Researcher: The target is a sugar phosphate isomerase/epimerase from Bacillota.

Target sequence: MELITREQVAGMNIHYLFYSLDYFLDSQVKAGIKTIELWPGVPHFFLDSMTYSDCKIIKKKIESRGLQVKILTPENCTYQYQFAAKEPELCEKSFKYFSNAIKVAGELGCEIMAINSGWGYLNEDREEAWKRSSNMLSRLSDVASREGIKLAMESLRPEESQLVITLNDAKRMFDEINHPNLKVMIIL

Starting minibinder: NDGIEVFITPAGPPEDFSEEFVDKVIKLAIKIAKKVKKAYKNDEEPDVDPDELPPGVTVKVIFLN

In silico complex, binder last:
């Protein structure tokens, strides 16, 4: 009884950080893989400045090899942006950054974008950071709806966040937001 | 596929990345996906030993329903 086929194996370009994007793509083809998880981070990409024209070039590189983007995973850890941003200016910058990532996902023909709860600040009330995260993810789910994207929320490690770090945390936020474009993802 | 989408993101040097490696990872991912589905249904953390996966391999289980 098989739940999984080869089409659910997705190579991820972050593991080819010191190789060119073209080398990564060719390596996936050689391994018999048809789908990829695209990480639009340096040195392969700079998501913050990606234009429609940039997306068409990258899409052509991928599709000309018979590959398909299955998941887009925005670079998050090396930038200031987070889903639980407290400061109003950072909150709006974060919303714009992640909204652009959703649009890039749509332009690349993928159905899923990976997200998380953010982390807020450890010196604040957890429930206040939780509310900001929930509001941001709800707003982004509305963007995702217009772009035909599902947002897959993963838990973070306890060292990274005070918010969604367990399956039960993920289910709580999923239930509270209650949006058809927001889904739970478990990473092992 | 009960409304569950599973992805496997293998990592490692390009020379280790073969069809045989992918087949081995698929077998393990099926086992892990069953455990994750059970844990999700029961509101429990998955009982999966992370050391059972080759270094740099992740299994992502997405619940679409």
């Amino acid at each position: 009884m098989e739940l999984i086929t080869r089409e659910q194996v997705a190579g991820m370009n972050i593991h080819y950080l010191f190789y060119s994007l073209d080398y990564f793509l060719d390596s996936q083809v050689k391994a018999g893989i048809k789908t990829i998880e695209l990480w639009p981070g340096v040195p392969h990409f700079f998501l913050d400045s990606m234009t429609y024209s940039d997306c068409k070039i990258i899409k052509k590189k991928i599709e000309s090899r018979g590959l398909q983007v299955k998941i887009l995973t925005p670079e998050n850890c090396t930038y200031q942006y987070q889903f639980a941003a407290k400061e109003p200016e950072l909150c709006e910058k974060s919303f714009k950054y992640f909204s652009n990532a959703i649009k890039v996902a749509g332009e690349l023909g993928c159905e899923i974008m990976a997200i998380n709860s953010g982390w807020g600040y450890l010196n604040e009330d957890r429930e206040e950071a939780w509310k900001r995260s929930s509001n941001m993810l709800s707003r982004l789910s509305d963007v995702a709806s217009r772009e035909g994207i599902k947002l897959a929320m993963e838990s973070l490690r306890p060292e990274e966040s005070q918010l969604v770090i367990t399956l039960n945390d993920a289910k709580r936020m999923f239930d509270e937001i209650n949006h058809p474009n927001l889904k739970v993802m478990i990473i092992l | 596929n009960d409304g569950i989408e599973v992805f496997i993101t293998p990592a490692g040097p390009p020379e280790d990345f073969s069809e045989e490696f992918v087949d081995k990872v698929i077998k393990l991912a099926i086992k892990i996906a069953k455990k994750v589905k059970k844990a999700y249904k029961n509101d429990e953390e998955p009982d999966v030993d992370p050391d059972e996966l080759p270094p740099g391999v992740t299994v992502k289980v997405i619940f679409l329903n």

Modeller: The structures are computed, so every effect on binding is a prediction, not a measurement.

Researcher: The first design combines A11G and I30R. The binder's loop residue Ala11 touches target His15, and Ile30, in its helix, lies against target Glu2 and Ile4. What happens?

Modeller: The pair is expected to enhance affinity, and this design becomes the parent for further changes. Gly11 only grazes His15, while Arg30 keeps the Ile4 contact and hydrogen-bonds to that residue's backbone. That bond may help, but neither change is tested alone.

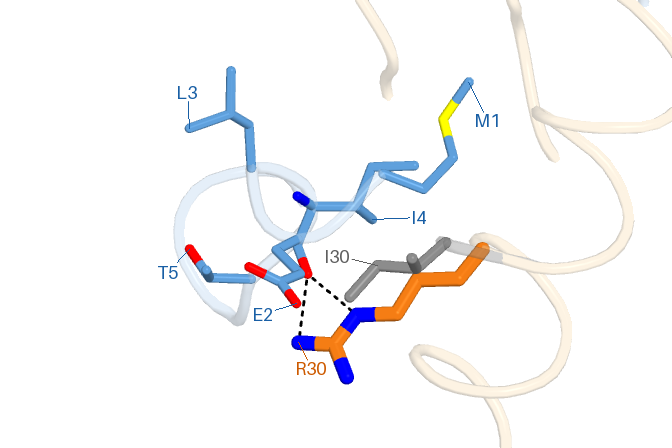
I30R beside target Glu2, Ile4 and Thr5, with the old side chain gray, the new one orange and target residues blue. These views use one predicted model apiece and draw its polar contacts as dashes; the description keeps to bonds found in a majority of the models.

Researcher: What about V61I? Val61, in the binder's second strand, pairs its backbone with target Ile186.

Modeller: It is predicted to be neutral, and the parent stays. Ile61 keeps the pairing, probably because both residues are hydrophobic, beta-branched and suited to a strand.

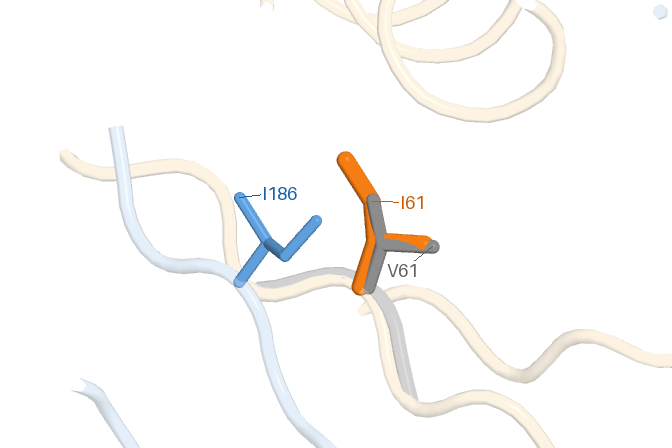
V61I next to target Ile186.

Researcher: And Y40V? Tyr40, in the binder's helix, rests against target Leu167, Lys171 and Val184, and its backbone hydrogen-bonds to Lys171.

Modeller: That is computed to be unfavorable. Val40 makes no lasting contact with the target, presumably being too short to reach the surface that the aromatic ring covers.

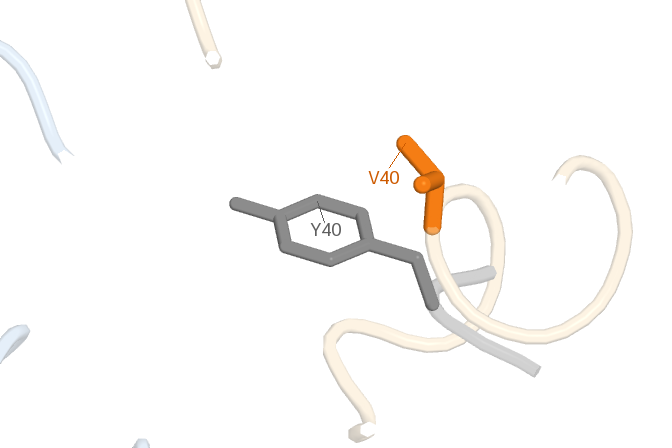
Y40V, with the old binder overlaid on the new pose and no target residue near enough to draw.

Researcher: Next come F7S and I32V. The binder's Phe7, in its first strand, sits against target Lys70, Ile71 and Ile112, and its helical Ile32 meets target Leu188.

Modeller: This design is less likely to bind, by the model. Val32 still reaches Leu188, while Ser7 trades the ring's packing for a hydrogen bond to target Glu37. Lost hydrophobic contact is a plausible cause, though either change could contribute.

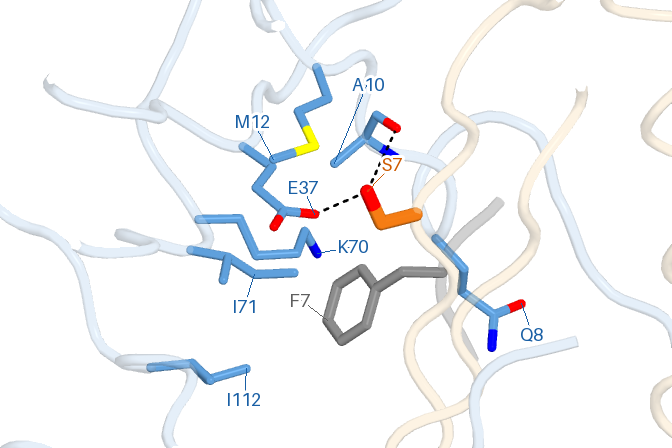
F7S among target Glu37, Lys70, Ile71 and Ile112.

Researcher: How does V61K fare, at the strand position paired with target Ile186?

Modeller: It is predicted to be severely damaging. The backbone pairing survives, so that contact does not explain it. Since valine and isoleucine both fit, the site probably favors a nonpolar strand former over a flexible, charged side chain.

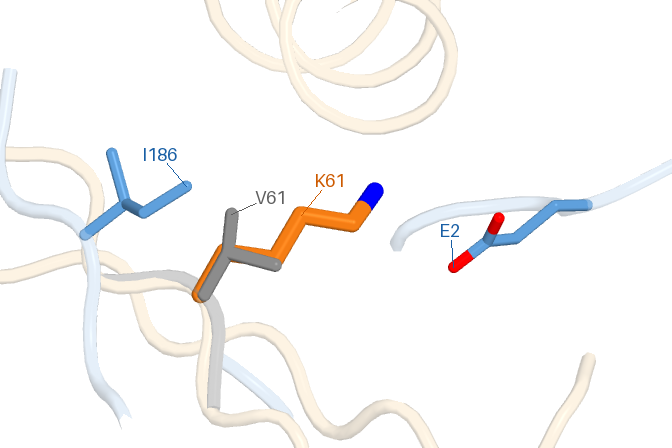
V61K with target Glu2 and Ile186.

Researcher: What does V22L do? Val22, in the binder's helix, touches target Arg6.

Modeller: It is predicted to be advantageous and joins the parent. Leu22 still touches Arg6, while binder Ile26 gains contact with target Val9 and the backbone of binder Gly56 hydrogen-bonds to target His15. Leucine's longer reach and greater preference for helices may seat the binder better.

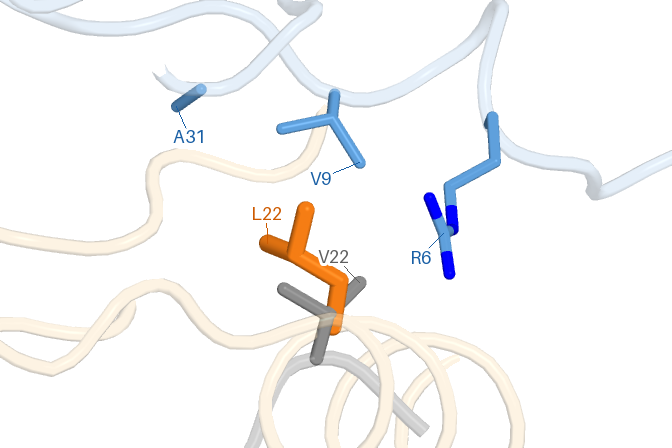
V22L near target Arg6, Val9 and Ala31.

Researcher: One helical turn along is I26T. Binder Ile26 nestles among target Ile4, Thr5, Arg6 and Val9.

Modeller: This is predicted to be tolerated, leaving the parent as it is. Thr26 retains only Ile4 and Thr5. Its similar branched shape may preserve enough of the fit.

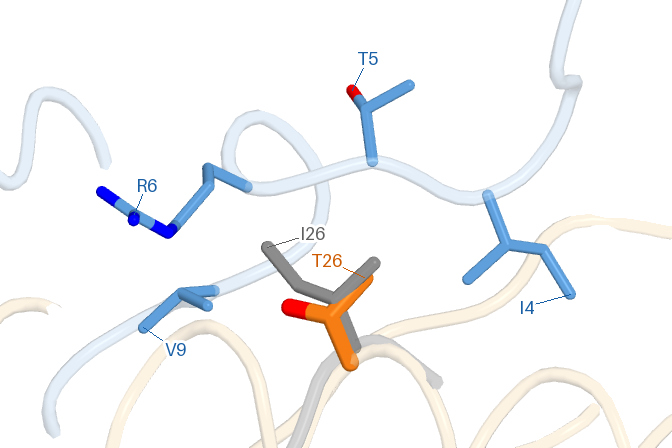
I26T alongside target Ile4, Thr5, Arg6 and Val9.

Researcher: Suppose L22V and R30I restore the starting helix. Binder Leu22 touches target Arg6, while binder Arg30 lies against target Glu2 and Ile4, with a salt bridge to the former and a hydrogen bond to the latter's backbone.

Modeller: That is expected to reduce affinity. Val22 still meets Arg6 and Ile30 meets Ile4, but the arginine's polar links vanish, as does binder Glu19's salt bridge with Arg6. Those losses may matter, although undoing Leu22 could be enough by itself.

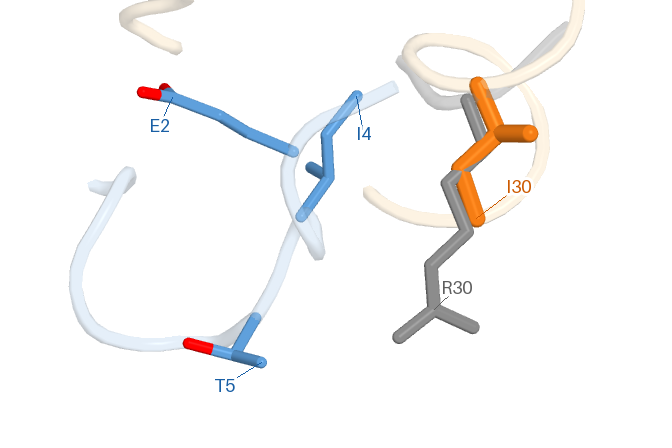
R30I beside target Glu2, Ile4 and Thr5.

Researcher: What of G12M with I62L? The binder's loop residue Gly12 skims target His15 and Tyr16, and its strand residue Ile62 contacts target Ile112, Ala152, Lys183 and Met185.

Modeller: Together they are computed to be neutral and are not kept. Met12 only brushes His15, and Leu62 holds all those partners except Lys183. Leucine seems to cover this hydrophobic patch adequately.

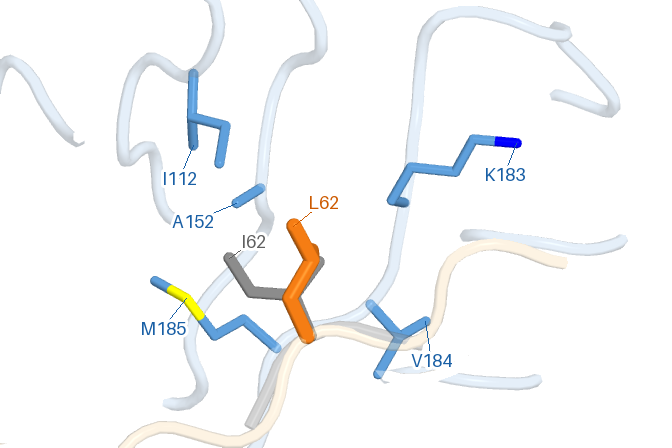
I62L with target Ile112, Ala152, Lys183 and Met185.

Researcher: And F63Y on the same strand? Binder Phe63 pairs its backbone with target Val184 and leans on target Ile186.

Modeller: It is predicted to be deleterious. Tyr63 keeps the pairing but loses the Ile186 contact. The added hydroxyl may be poorly accommodated in nonpolar surroundings, shifting the ring.

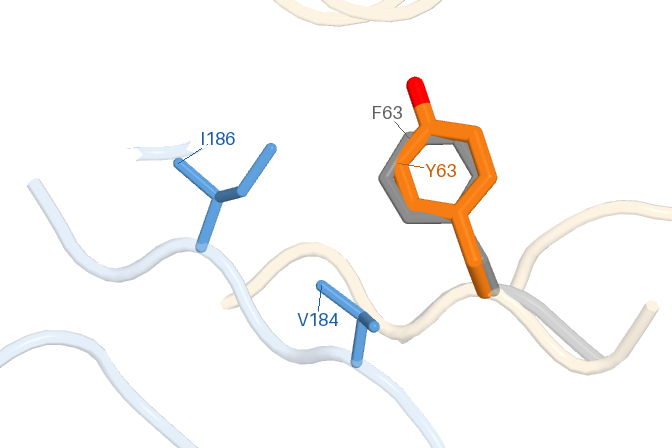
F63Y next to target Val184 and Ile186.

Researcher: Another design has T9I and E19D. The binder's strand residue Thr9 lightly touches target Ala10, Gly11, Met12 and His15, and its helical Glu19 forms a salt bridge with target Arg6.

Modeller: Affinity is expected to stay about level, so the parent stands. Ile9 settles against Ala10 and Met12, and Asp19 keeps the bridge while its backbone hydrogen-bonds to Arg6. Losses elsewhere, including binder Gly56's bond to His15, may offset these gains.

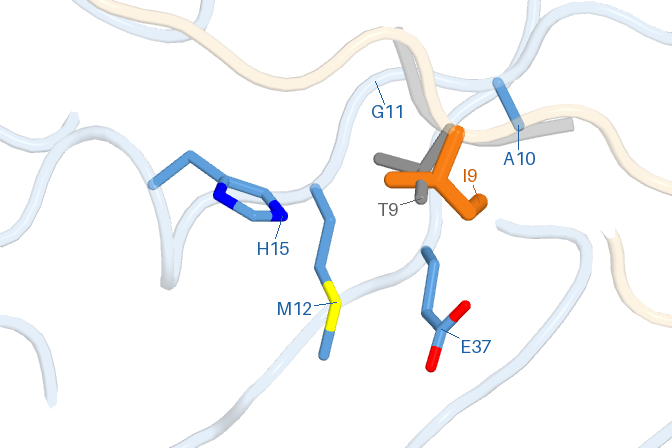
T9I near target Ala10, Gly11, Met12 and His15.

Researcher: What happens with L22M, where the binder's leucine meets target Arg6?

Modeller: It is predicted to be tolerated, without being adopted. Met22 reaches target Ile33 as well as Arg6, but binder Arg30 loses its salt bridge to target Glu2. Methionine, like leucine, is longer and more helix-friendly than valine, which may be what counts.

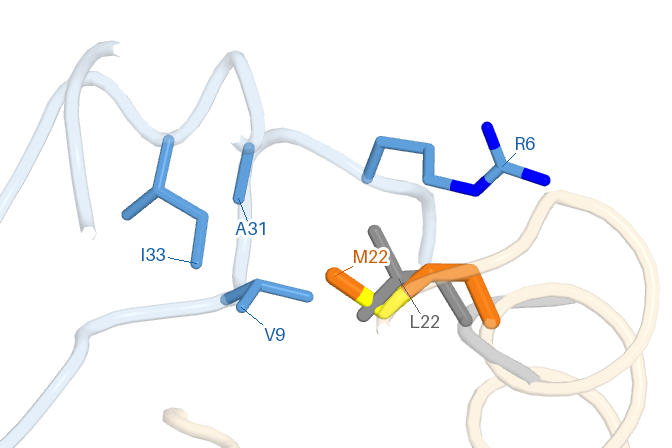
L22M among target Arg6, Val9, Ala31 and Ile33.

Researcher: Consider A33D with D43A. The binder's helical Ala33 hardly reaches target Ile4, and its loop residue Asp43 forms a salt bridge with target Lys171.

Modeller: The combination is computed to be unfavorable. Asp33 presses against Ile4, and Ala43 only grazes target Leu167, Asn168 and Lys171. The cost could come from placing a charge against a hydrophobic side chain, removing the bridge, or both.

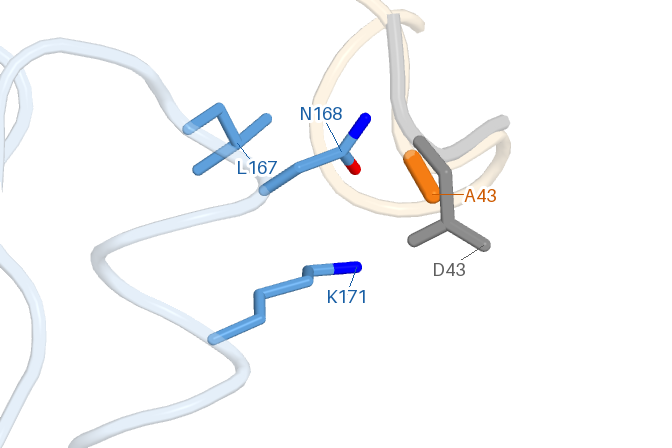
D43A beside target Leu167, Asn168 and Lys171.

Researcher: How about V6Q and E45F? The binder's strand residue Val6 touches target Ile4. Its loop residue Glu45 rests on target Thr166 and hydrogen-bonds to the backbone of target Leu167.

Modeller: By the model, this design is far less likely to bind. Gln6 still touches Ile4 and adds hydrogen bonds with target Glu2 and Gln8. Phe45 keeps Thr166, but its ring cannot make the Leu167 bond, and binder Phe7 loses target Ile112. The missing bond and disturbed strand packing may both contribute.

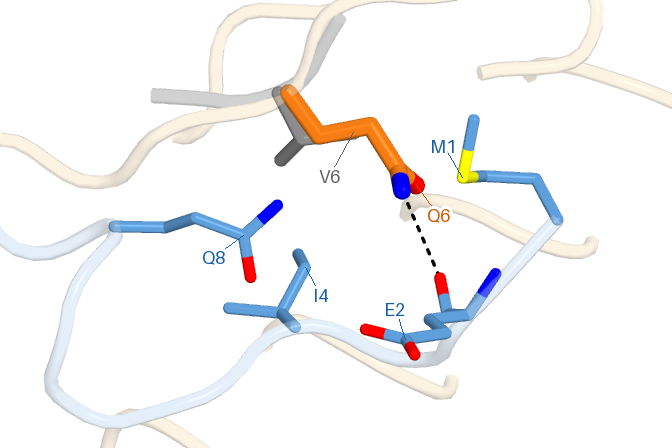
V6Q with target Glu2, Ile4 and Gln8.

Researcher: What about P14A? Pro14, in a binder loop, makes only glancing contact with target Tyr16.

Modeller: It is predicted to be neutral and is not carried forward. Unlike proline, alanine has a backbone NH, and Ala14's backbone hydrogen-bonds to Tyr16. Binder Pro13 and Phe17 lose contact with target Tyr19 and Ala31, respectively, perhaps cancelling any gain.

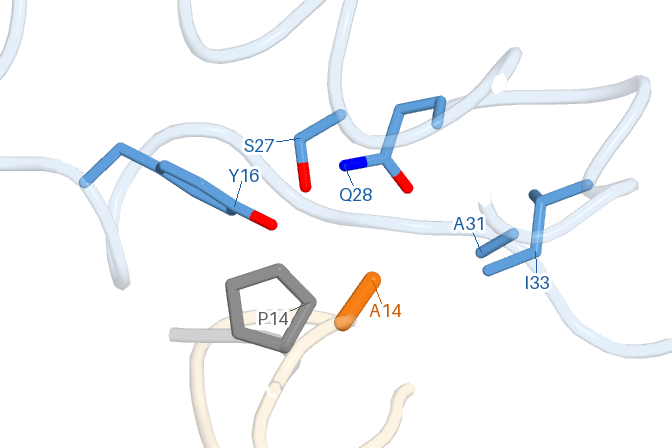
P14A near target Tyr16, Gln28 and Ala31.

Researcher: And N1S together with V61I? The binder's terminal Asn1 brushes target Leu3, and its Val61 pairs with target Ile186.

Modeller: Little difference in affinity is expected, and the parent remains. Ser1 is just as peripheral, and Ile61 preserves the backbone pairing, consistent with its behavior alone.

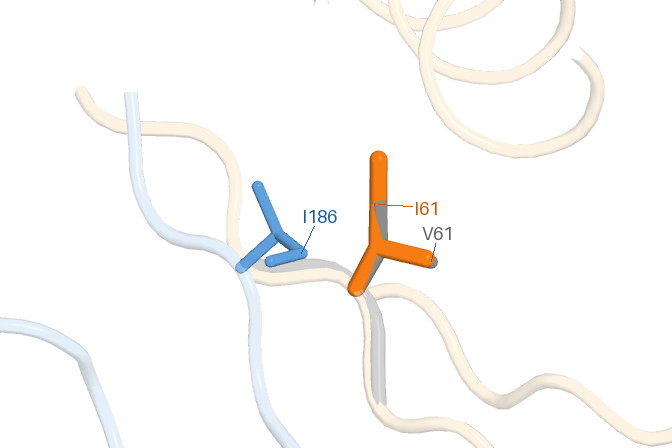
V61I beside target Ile186.

Researcher: What does I8L do? Ile8, in the binder's first strand, pairs its backbone with target Gln8 and Ala10 and lies against target Gln8 and Val9.

Modeller: It is expected to reduce affinity. Leu8 keeps the pairing and the Val9 contact but no longer packs against Gln8, and binder Arg30 loses its bridge to target Glu2. Isoleucine's branching near the backbone probably fits this strand better.

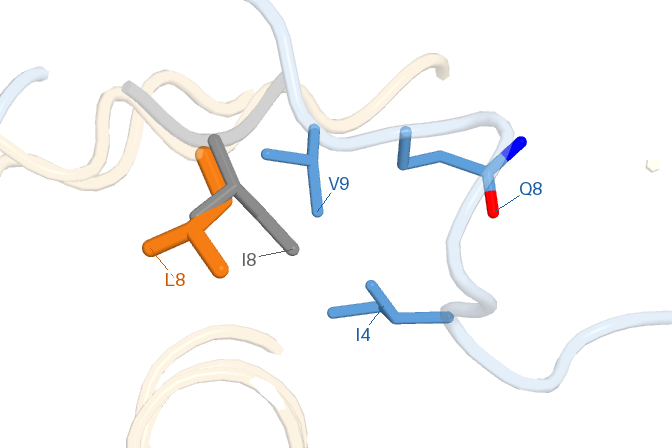
I8L with target Ile4, Gln8 and Val9.

Researcher: Which design comes out best overall?

Modeller: The one carrying A11G, V22L and I30R. By the model, it is far more likely to bind than the starting design, and its interface is predicted with confidence.

Final sequence: NDGIEVFITPGGPPEDFSEEFLDKVIKLARKIAKKVKKAYKNDEEPDVDPDELPPGVTVKVIFLN

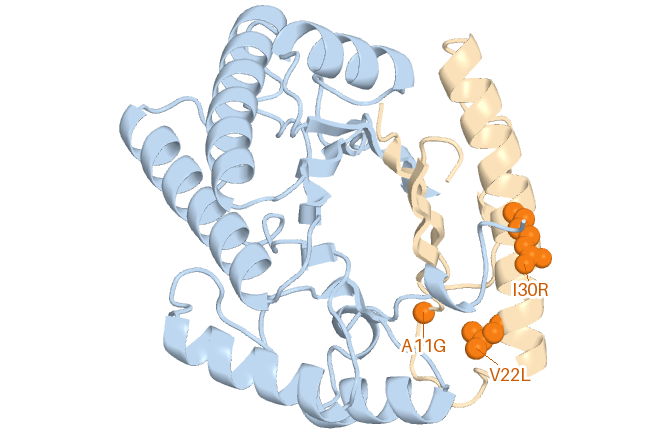
The whole final complex, with the target pale blue, the binder pale orange and side chains that differ from the start as orange spheres.

Researcher: So what does this target want from a binder?

Modeller: The predictions favor strands that pair with the target's backbone, around Gln8 to Ala10 and Val184 to Leu188, and carry well-fitted hydrophobic side chains. On the binder, that means Phe7, Ile8, valine or isoleucine at 61, isoleucine or leucine at 62, and Phe63.

In the binder's helix, they favor leucine or methionine at 22 against target Arg6, and a large side chain like Tyr40 reaching target Leu167 and Lys171. They also lean toward polar links from binder Arg30, Asp43 and Glu45 to target Glu2, Lys171 and the Leu167 backbone, respectively, although the evidence for these, as for Phe7, comes from paired changes.

Binder positions 1, 9, 12, 14, 19 and 26 tolerate the changes tried. The predictions argue against lysine at 61, a short side chain at 40, and even the seemingly mild leucine at 8 or tyrosine at 63. Keeping the backbone paired appears insufficient unless the side chains fit too.